# Designing a minibinder against ribosomal RNA small subunit methyltransferase E

Target, from a Flavobacteriales bacterium: MDQTKSYFSNKMNLFYSKNIFLKPQKLSKEESLHCIRVLRKKENDELFITEGKGIIYIAKITTIKNDLVNYSELTIHSKFNRKTNTHIFISLPKKRSRFEWFLEKVTEIGVDTISPLVCKNSEREKINFNRCQRILIAAIKQSKNHILPQLTEPILFKEAIKNQVGHAYLAHCYSSEKKIFKEVLLESKNPKKISLFIGPEGDFSKKELNFANAESIIPISLGQNILRTETAGIVGCNMINLLT

Starting binder, 93 residues: MKSKFEIFANGKANLKGMTEEELEKLAKEIVKKFLKEFPGAEEEDVKVNMEDLKDYAEDDDPDEEYIELPNAKQFTLGKLKLAVYEIEDEEDN

This is the structural model for those sequences.
Amino acid sequence: MDQTKSYFSNKMNLFYSKNIFLKPQKLSKEESLHCIRVLRKKENDELFITEGKGIIYIAKITTIKNDLVNYSELTIHSKFNRKTNTHIFISLPKKRSRFEWFLEKVTEIGVDTISPLVCKNSEREKINFNRCQRILIAAIKQSKNHILPQLTEPILFKEAIKNQVGHAYLAHCYSSEKKIFKEVLLESKNPKKISLFIGPEGDFSKKELNFANAESIIPISLGQNILRTETAGIVGCNMINLLT
Amino acid sequence: MKSKFEIFANGKANLKGMTEEELEKLAKEIVKKFLKEFPGAEEEDVKVNMEDLKDYAEDDDPDEEYIELPNAKQFTLGKLKLAVYEIEDEEDN
Repeated sequence: MDQTKSYFSNKMNLFYSKNIFLKPQKLSKEESLHCIRVLRKKENDELFITEGKGIIYIAKITTIKNDLVNYSELTIHSKFNRKTNTHIFISLPKKRSRFEWFLEKVTEIGVDTISPLVCKNSEREKINFNRCQRILIAAIKQSKNHILPQLTEPILFKEAIKNQVGHAYLAHCYSSEKKIFKEVLLESKNPKKISLFIGPEGDFSKKELNFANAESIIPISLGQNILRTETAGIVGCNMINLLT
Repeated sequence: MKSKFEIFANGKANLKGMTEEELEKLAKEIVKKFLKEFPGAEEEDVKVNMEDLKDYAEDDDPDEEYIELPNAKQFTLGKLKLAVYEIEDEEDN
């Protein structure tokens, strides 16, 4: 049964390449196989392709040889520039699936840098970078996002805190003095960069909170309810995107 | 240009409590199954991501759904679902 597609239901197939201008101009083997075997594209078809650096390009498939897709005639399709550079530091949850879900969803929302945070109460200290990178790339392709988040290696809490410059915030559950994140963001004046620290399920330790306070990191609340680590990361990221 | 293959666990698997030695044996079984289903490949060109398998073995909830890896060919070894990526040789740019 044929369905009439509305203008809003037509979606481009976005491909990713780390080096779209590097000659010979071709998709990776992985992207080429998806292009040919799943999407069944052919010579002279259009390609939408990004490096994840804020620009989506359009090109034309020239040849398909040895299951590799070659292209040319690159022009700019669209650009996106986020005003505030958003950096989320997030403690690794014990279950890998919760972190992977976070990666997928925060990329859909829009983020510039993701750093796994190693805290006293962190359940995990390592990530499978190759797997996580594939998830991030898939997420920008699915959401048609212009920006591929940078995923850093896991970083120790104290190191991450000491390296902060500018607007840096830490979400925690203790009843101590905290500012409401929404209000802090509305009071900020065109911040160029915002860092948000999200702790593990057991929250940051008192020693960690004292250290962050001594380094002038501002404690904030994301609301009245206790949120799972990955939920807090999503909520905090979305607040930054909407309010700055 | 010769293809290489990297294999990941994909979806539900119950590997909790497997030792590193058991995971290495499992990886060999995975490669054996892959070569049987993809006869153009050679054993030296196939790599199981052992870090991925170790993560599954350390997971407390074997029934938790993992995000299905995109753009991969899939196959199974028993109840274990596997994703295969065909990649370029390291020597290719």

The site was largely helical and rich in basic side chains. The target's Lys29, Lys94, Lys95, Arg96 and Arg131 paired with binder acids, while its Arg96, Arg131 and Arg134 also lay against aromatic rings. The starting binder served as the first working design, the reference for comparison. All structures and outcomes here are model predictions, untested by experiment.

## 1. Asp52→Glu + Tyr66→Gly + Leu69→Ile + Tyr85→Met

In the model, these replacements rendered the binder less sticky toward the target. Binder Tyr66 had rested on target Arg96 and Ser97, and binder Tyr85 on target Glu30 and Arg134. Losing both rings may have cost packing, but the variant could not be placed reliably.

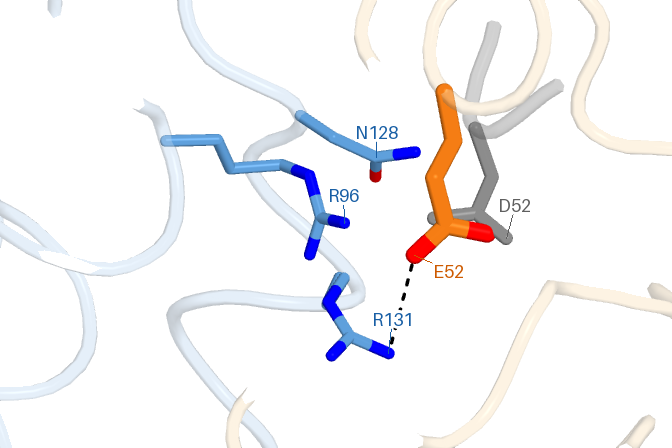
Asp52→Glu near target Arg96, Asn128 and Arg131, with the old side chain gray, the new one orange and target residues blue. Throughout, dashed lines are the polar contacts of just the one model drawn; the text follows the consensus of the predictions, so the two can differ.

## 2. Glu51→Ile + Tyr56→Arg + Glu86→Val

This variant showed poorer predicted binding, and its position was uncertain. Valine could not keep binder Glu86's salt bridge to target Lys29, and arginine put a positive charge where binder Tyr56 had touched target Arg96.

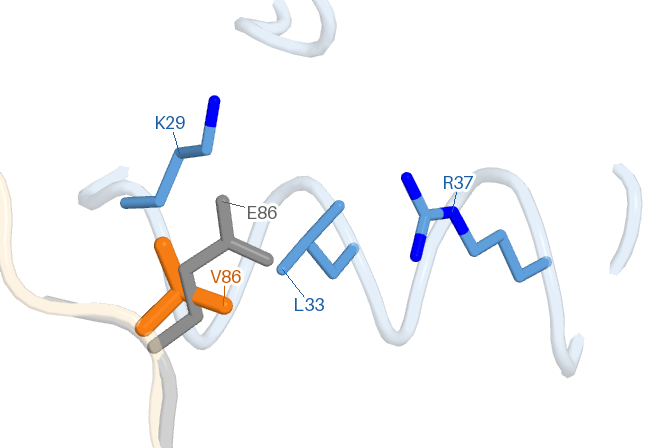
Glu86→Val, overlaid on the earlier pose, with target Lys29, Leu33 and Arg37.

## 3. Phe8→Leu + Tyr56→Arg + Glu64→Ser + Ile67→Asp

The computed affinity conferred by this set trailed that of the working design. Binder Ile67 had lain against target Glu100, Trp101 and Glu104, whose acids might repel an aspartate. No dependable structure emerged to check this.

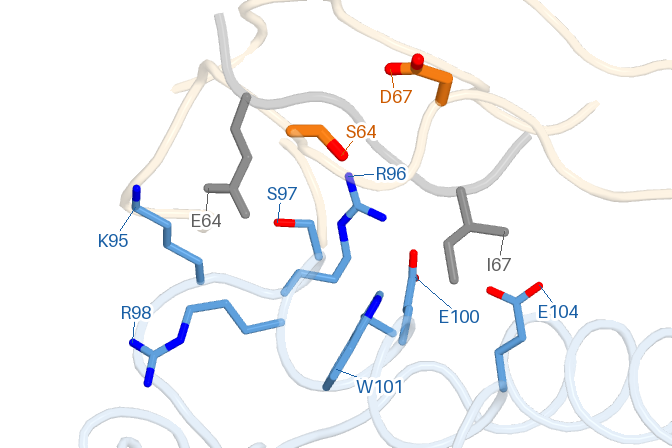
Ile67→Asp + Glu64→Ser with target Lys95, Arg96, Ser97, Glu100, Trp101 and Glu104.

## 4. Tyr56→His + Ile67→Val + Tyr85→Glu

According to the model, these replacements likely diminished binding. All three shrank side chains that had packed against the target, and binder position 85 became acidic near target Glu30. The new contacts remained unresolved.

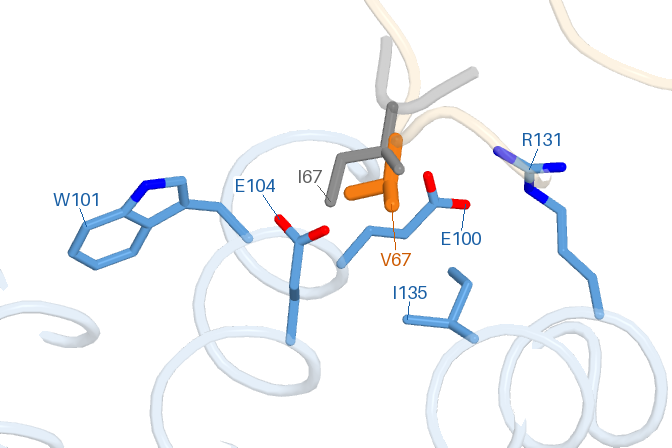
Ile67→Val with target Glu100, Trp101, Glu104, Arg131 and Ile135.

## 5. Ala9→Val + Asn71→Asp + Tyr85→Phe

With these replacements, the modelled association seemed to improve greatly, and this became the working design. Binder Asp71 kept asparagine's hydrogen bond to target His34 and added a salt bridge to target Lys141. Binder Val9 preserved the backbone hydrogen bond to target Arg131, while binder Phe85 stayed on target Arg134 but left Glu30.

Elsewhere, target Arg96 exchanged its salt bridges with binder Asp52 and Asp55 for one with Asp59. The new charge pairs may have helped, but no single replacement could be credited.

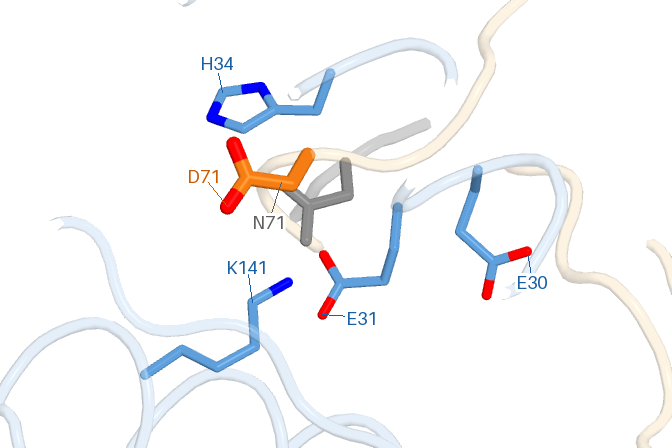
Asn71→Asp with target Glu30, Glu31, His34 and Lys141.

## 6. Asn49→Asp + Glu65→Val + Ile67→Pro

This combination was predicted to make the binder far less sticky than the new working design. Binder Asn49 had hydrogen-bonded to target Asn128, and binder Ile67 had touched target Glu100 and Glu104. Without a trustworthy pose, the loss could not be traced to one change.

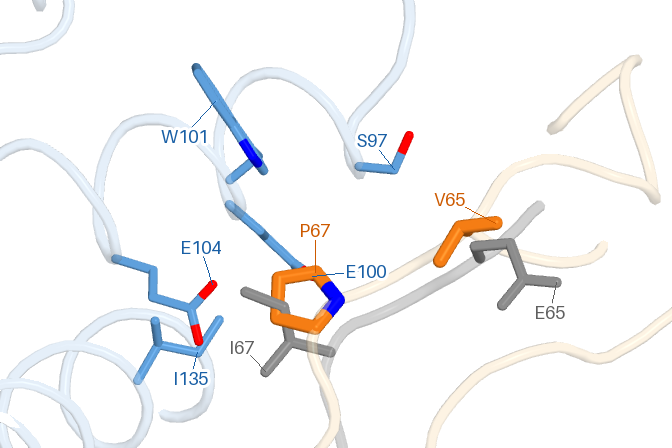
Ile67→Pro + Glu65→Val with target Ser97, Glu100, Trp101 and Glu104.

## 7. Tyr56→His + Glu65→Lys + Ile67→Met + Phe85→His

The variant showed much poorer computed binding. Binder His56 hydrogen-bonded to target Arg96 but lost tyrosine's packing against it and target Arg131. Binder Met67 reached target Ile135, and binder His85 hydrogen-bonded to target Glu30, while binder Phe8 left target Arg134. The added contacts apparently did not offset the reduced aromatic packing on arginines.

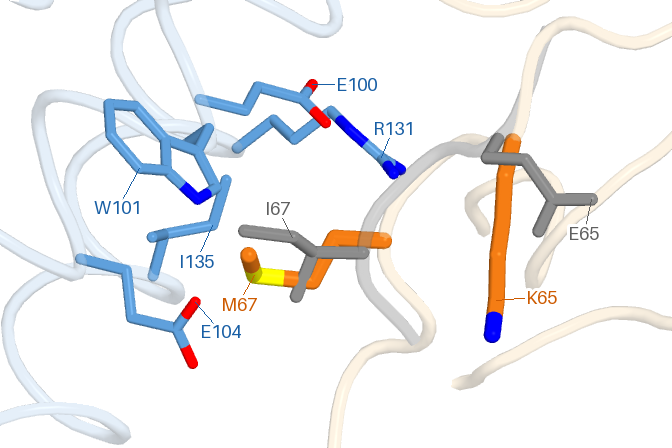
Ile67→Met + Glu65→Lys with target Glu100, Glu104, Arg131 and Ile135.

## 8. Asp52→Asn + Asp59→Gln + Tyr66→Ser + Asp71→Trp

The predicted affinity fell far short of the working design's. The three aspartates had formed salt bridges with target Arg131, Arg96 and Lys141, respectively. Removing their charges plausibly hurt, although no reliable complex was obtained.

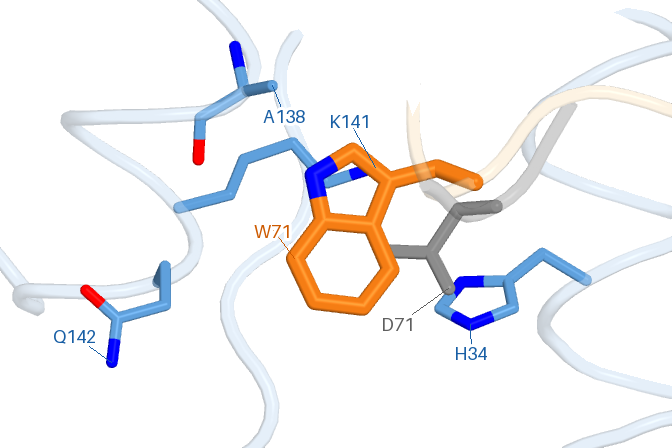
Asp71→Trp with target His34, Ala138, Lys141 and Gln142.

## 9. Phe8→Ser + Asp71→His + Phe85→Asn

From what the model said, this set likely weakened binding sharply. Both phenylalanines had leaned on target Arg134, and small polar side chains would probably cover it less well. The new arrangement was uncertain.

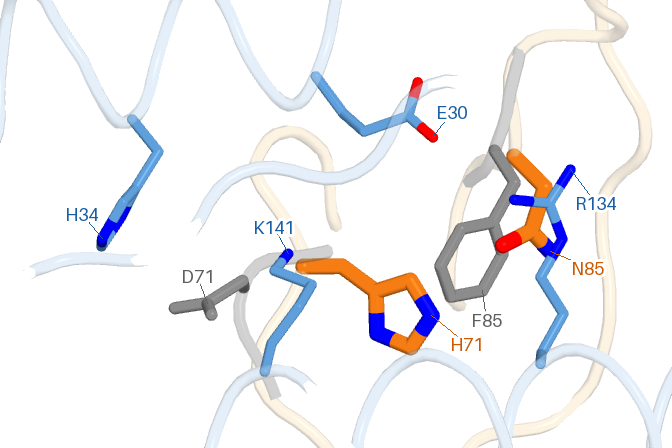
Asp71→His + Phe85→Asn, overlaid on the earlier pose, with target Glu30, His34, Arg134 and Lys141.

## 10. Asp52→Asn + Tyr56→Asp + Glu86→Gln

Here the modelled association seemed to deteriorate badly, leaving no clear binding mode. Target Arg131 had received a salt bridge from binder Asp52, plus packing and a hydrogen bond from binder Tyr56. Changing both partners may have loosened that hold.

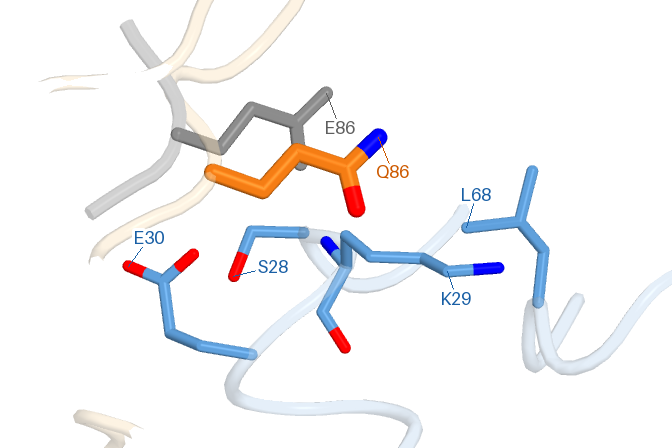
Glu86→Gln, overlaid on the earlier pose, with target Ser28, Lys29 and Glu30.

## 11. Phe8→Tyr + Asp59→Asn + Glu64→Lys + Glu91→Tyr

In the prediction, these replacements left the binder far less sticky, with its placement in doubt. Binder Asp59 and Glu64 had paired with target Arg96 and Lys95. Neutralizing one acid and reversing the other probably suited this basic patch poorly.

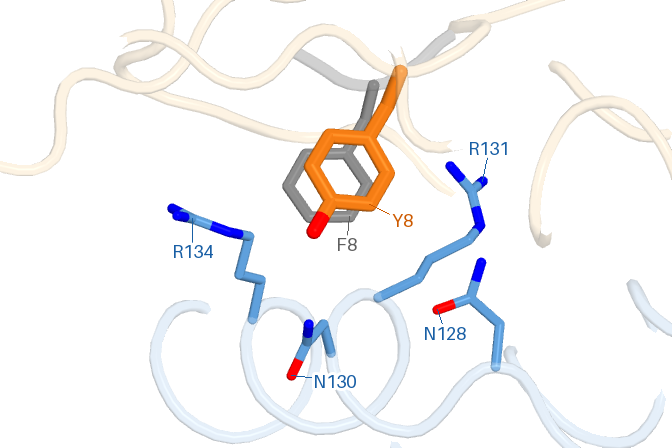
Phe8→Tyr with target Asn128, Asn130, Arg131 and Arg134.

## 12. Glu64→Lys + Phe85→Gln + Glu86→Gln + Glu88→Tyr

This variant showed much weaker modelled binding. Lysine again replaced the acid paired with target Lys95, and a ring against target Arg134 disappeared. Either could have mattered, but the new contacts could not be established.

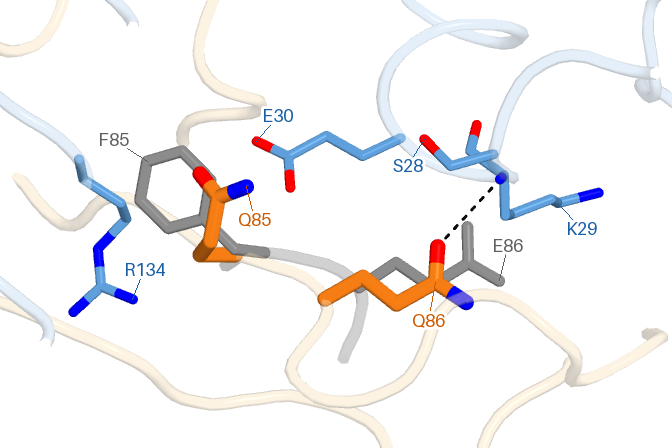
Glu86→Gln + Phe85→Gln with target Ser28, Lys29, Glu30 and Arg134.

## 13. Glu6→Arg + Glu51→Lys + Phe85→Met

The expected affinity lagged far behind that of the working design, and no convincing pose emerged. Two acids near target Asn130 and Asn128 became bases, perhaps unwelcome on a positive surface, and methionine removed a ring from beside target Arg134.

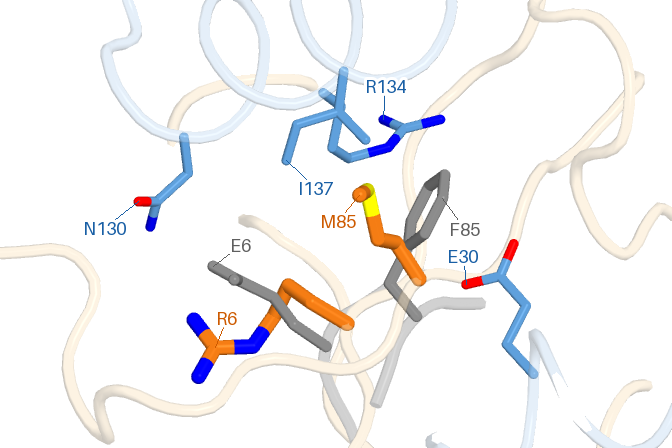
Phe85→Met + Glu6→Arg with target Glu30, Asn130, Arg134 and Ile137.

## 14. Glu51→Ile + Asp55→Leu + Glu65→Gln

By the model's account, these replacements likely reduced binding greatly. Binder Glu51 and Asp55 had rested on target Asn128 and Arg96. None of the three acids had held a salt bridge, so overall charge may have mattered, though the variant's geometry was unreliable.

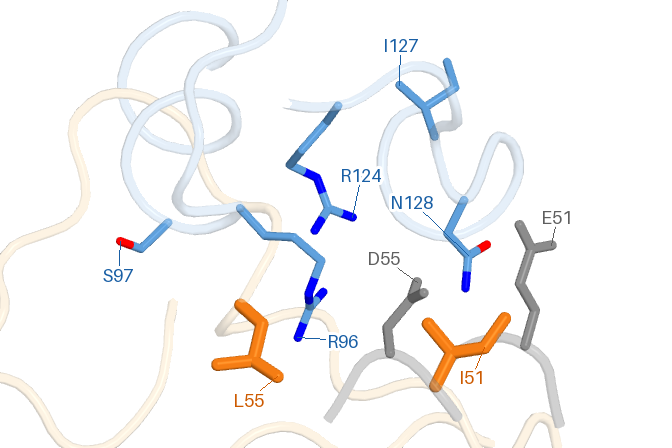
Glu51→Ile + Asp55→Leu, overlaid on the earlier pose, with target Arg96, Arg124, Ile127 and Asn128.

## 15. Tyr56→Phe + Ile67→Pro + Lys73→Phe + Lys81→Ser

With this set, the computed association seemed to strengthen greatly, and it became the working design. Binder Lys73 had only grazed target Leu33, whereas Phe73 packed against target Lys29, Glu30 and Leu33. Neighboring binder Ala72 settled onto target Leu33 and His34. Binder Phe56 retained packing on target Arg131, binder Pro67 touched target Glu100 and Glu104, and binder position 81 still made no lasting contact.

Covering the hydrophobic leucine was a plausible source of the gain, though not tested alone. Proline had also appeared in design 6, so it did not by itself decide the outcome. The improvement came despite losing the salt bridge to target Lys141.

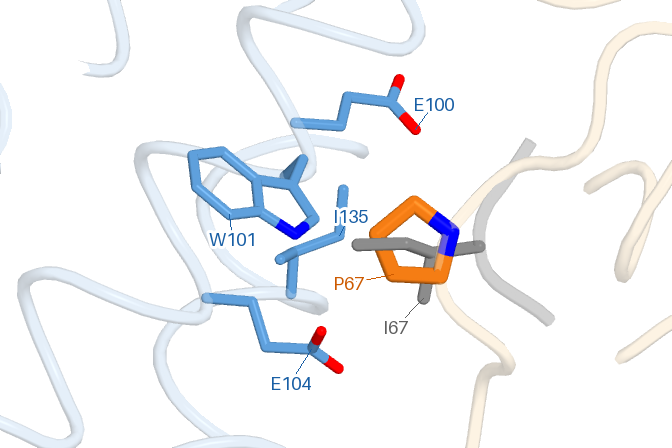
Ile67→Pro with target Glu100, Trp101, Glu104 and Ile135.

## 16. Val9→Leu + Met18→Lys + Glu42→Lys + Phe85→Tyr

As modelled, these replacements made the binder less sticky. Binder positions 9 and 85 kept their contacts, while 18 and 42 had no steady ones, so local contacts did not explain the decline. Elsewhere, binder Ala72 left target Leu33, and binder Tyr66 lost its hydrogen bond to target Arg96. The salt bridge to target Lys141 returned, suggesting that it was not decisive.

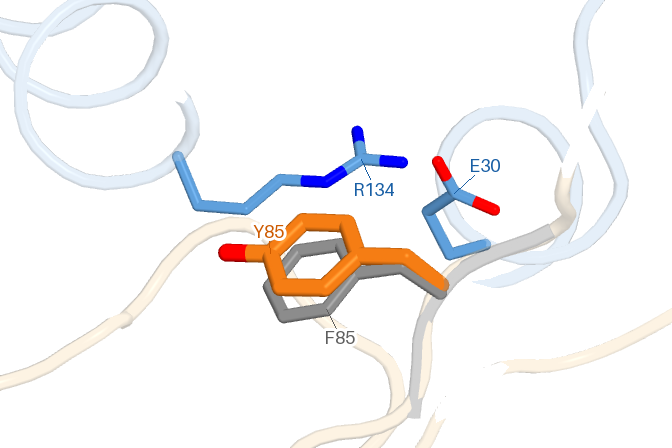
Phe85→Tyr with target Glu30 and Arg134.

## 17. Glu6→Tyr + Asp55→Gly + Glu65→Ile

The variant showed far poorer predicted binding. Binder Tyr6 gained packing on target Asn130, but binder Gly55 scarcely reached target Arg96, and binder Phe73 left target Lys29. Glycine may have destabilized the binder's second helix, and losing three acids may have reduced attraction.

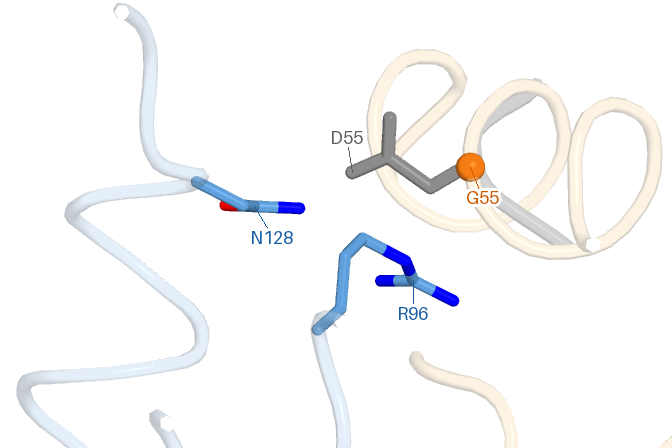
Asp55→Gly with target Arg96 and Asn128.

## What the target wants from a binder

The best overall was design 15, which carried Ala9→Val + Tyr56→Phe + Ile67→Pro + Asn71→Asp + Lys73→Phe + Lys81→Ser + Tyr85→Phe.

Final sequence: MKSKFEIFVNGKANLKGMTEEELEKLAKEIVKKFLKEFPGAEEEDVKVNMEDLKDFAEDDDPDEEYPELPDAFQFTLGKLSLAVFEIEDEEDN

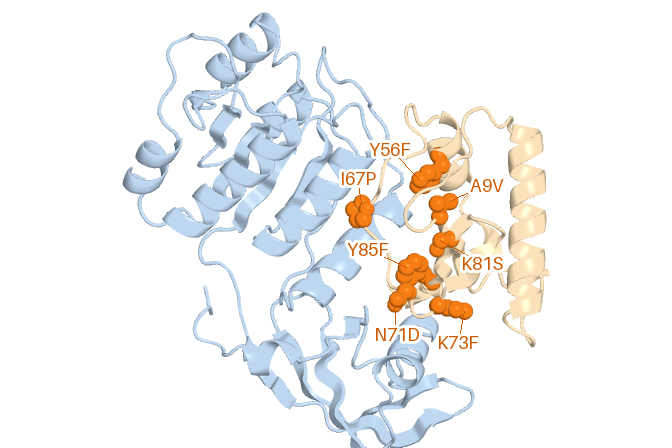
The final complex, with the target pale blue, the binder pale orange and side chains that differ from the start as orange spheres.

The predictions favored aromatic packing surrounded by acids, although replacements always came in groups, so each positional preference is an inference. Phenylalanines at binder positions 8, 56 and 85 covered target Arg131 and Arg134, whose flat, charged groups suit rings. Binder Tyr66 lay against target Arg96, binder Ala72 and Phe73 covered target Leu33, and uncharged binder Pro67 met target Glu100 and Glu104.

Acids were favored at binder positions 52, 59 and 64, opposite target Arg131, Arg96 and Lys95. Binder Asp55 added packing on target Arg96, and binder Glu86 hydrogen-bonded to the backbone of target Lys29.

The predictions argued against stripping or reversing these acids, trading the rings for small or polar side chains, and placing glycine at binder position 55 within its helix.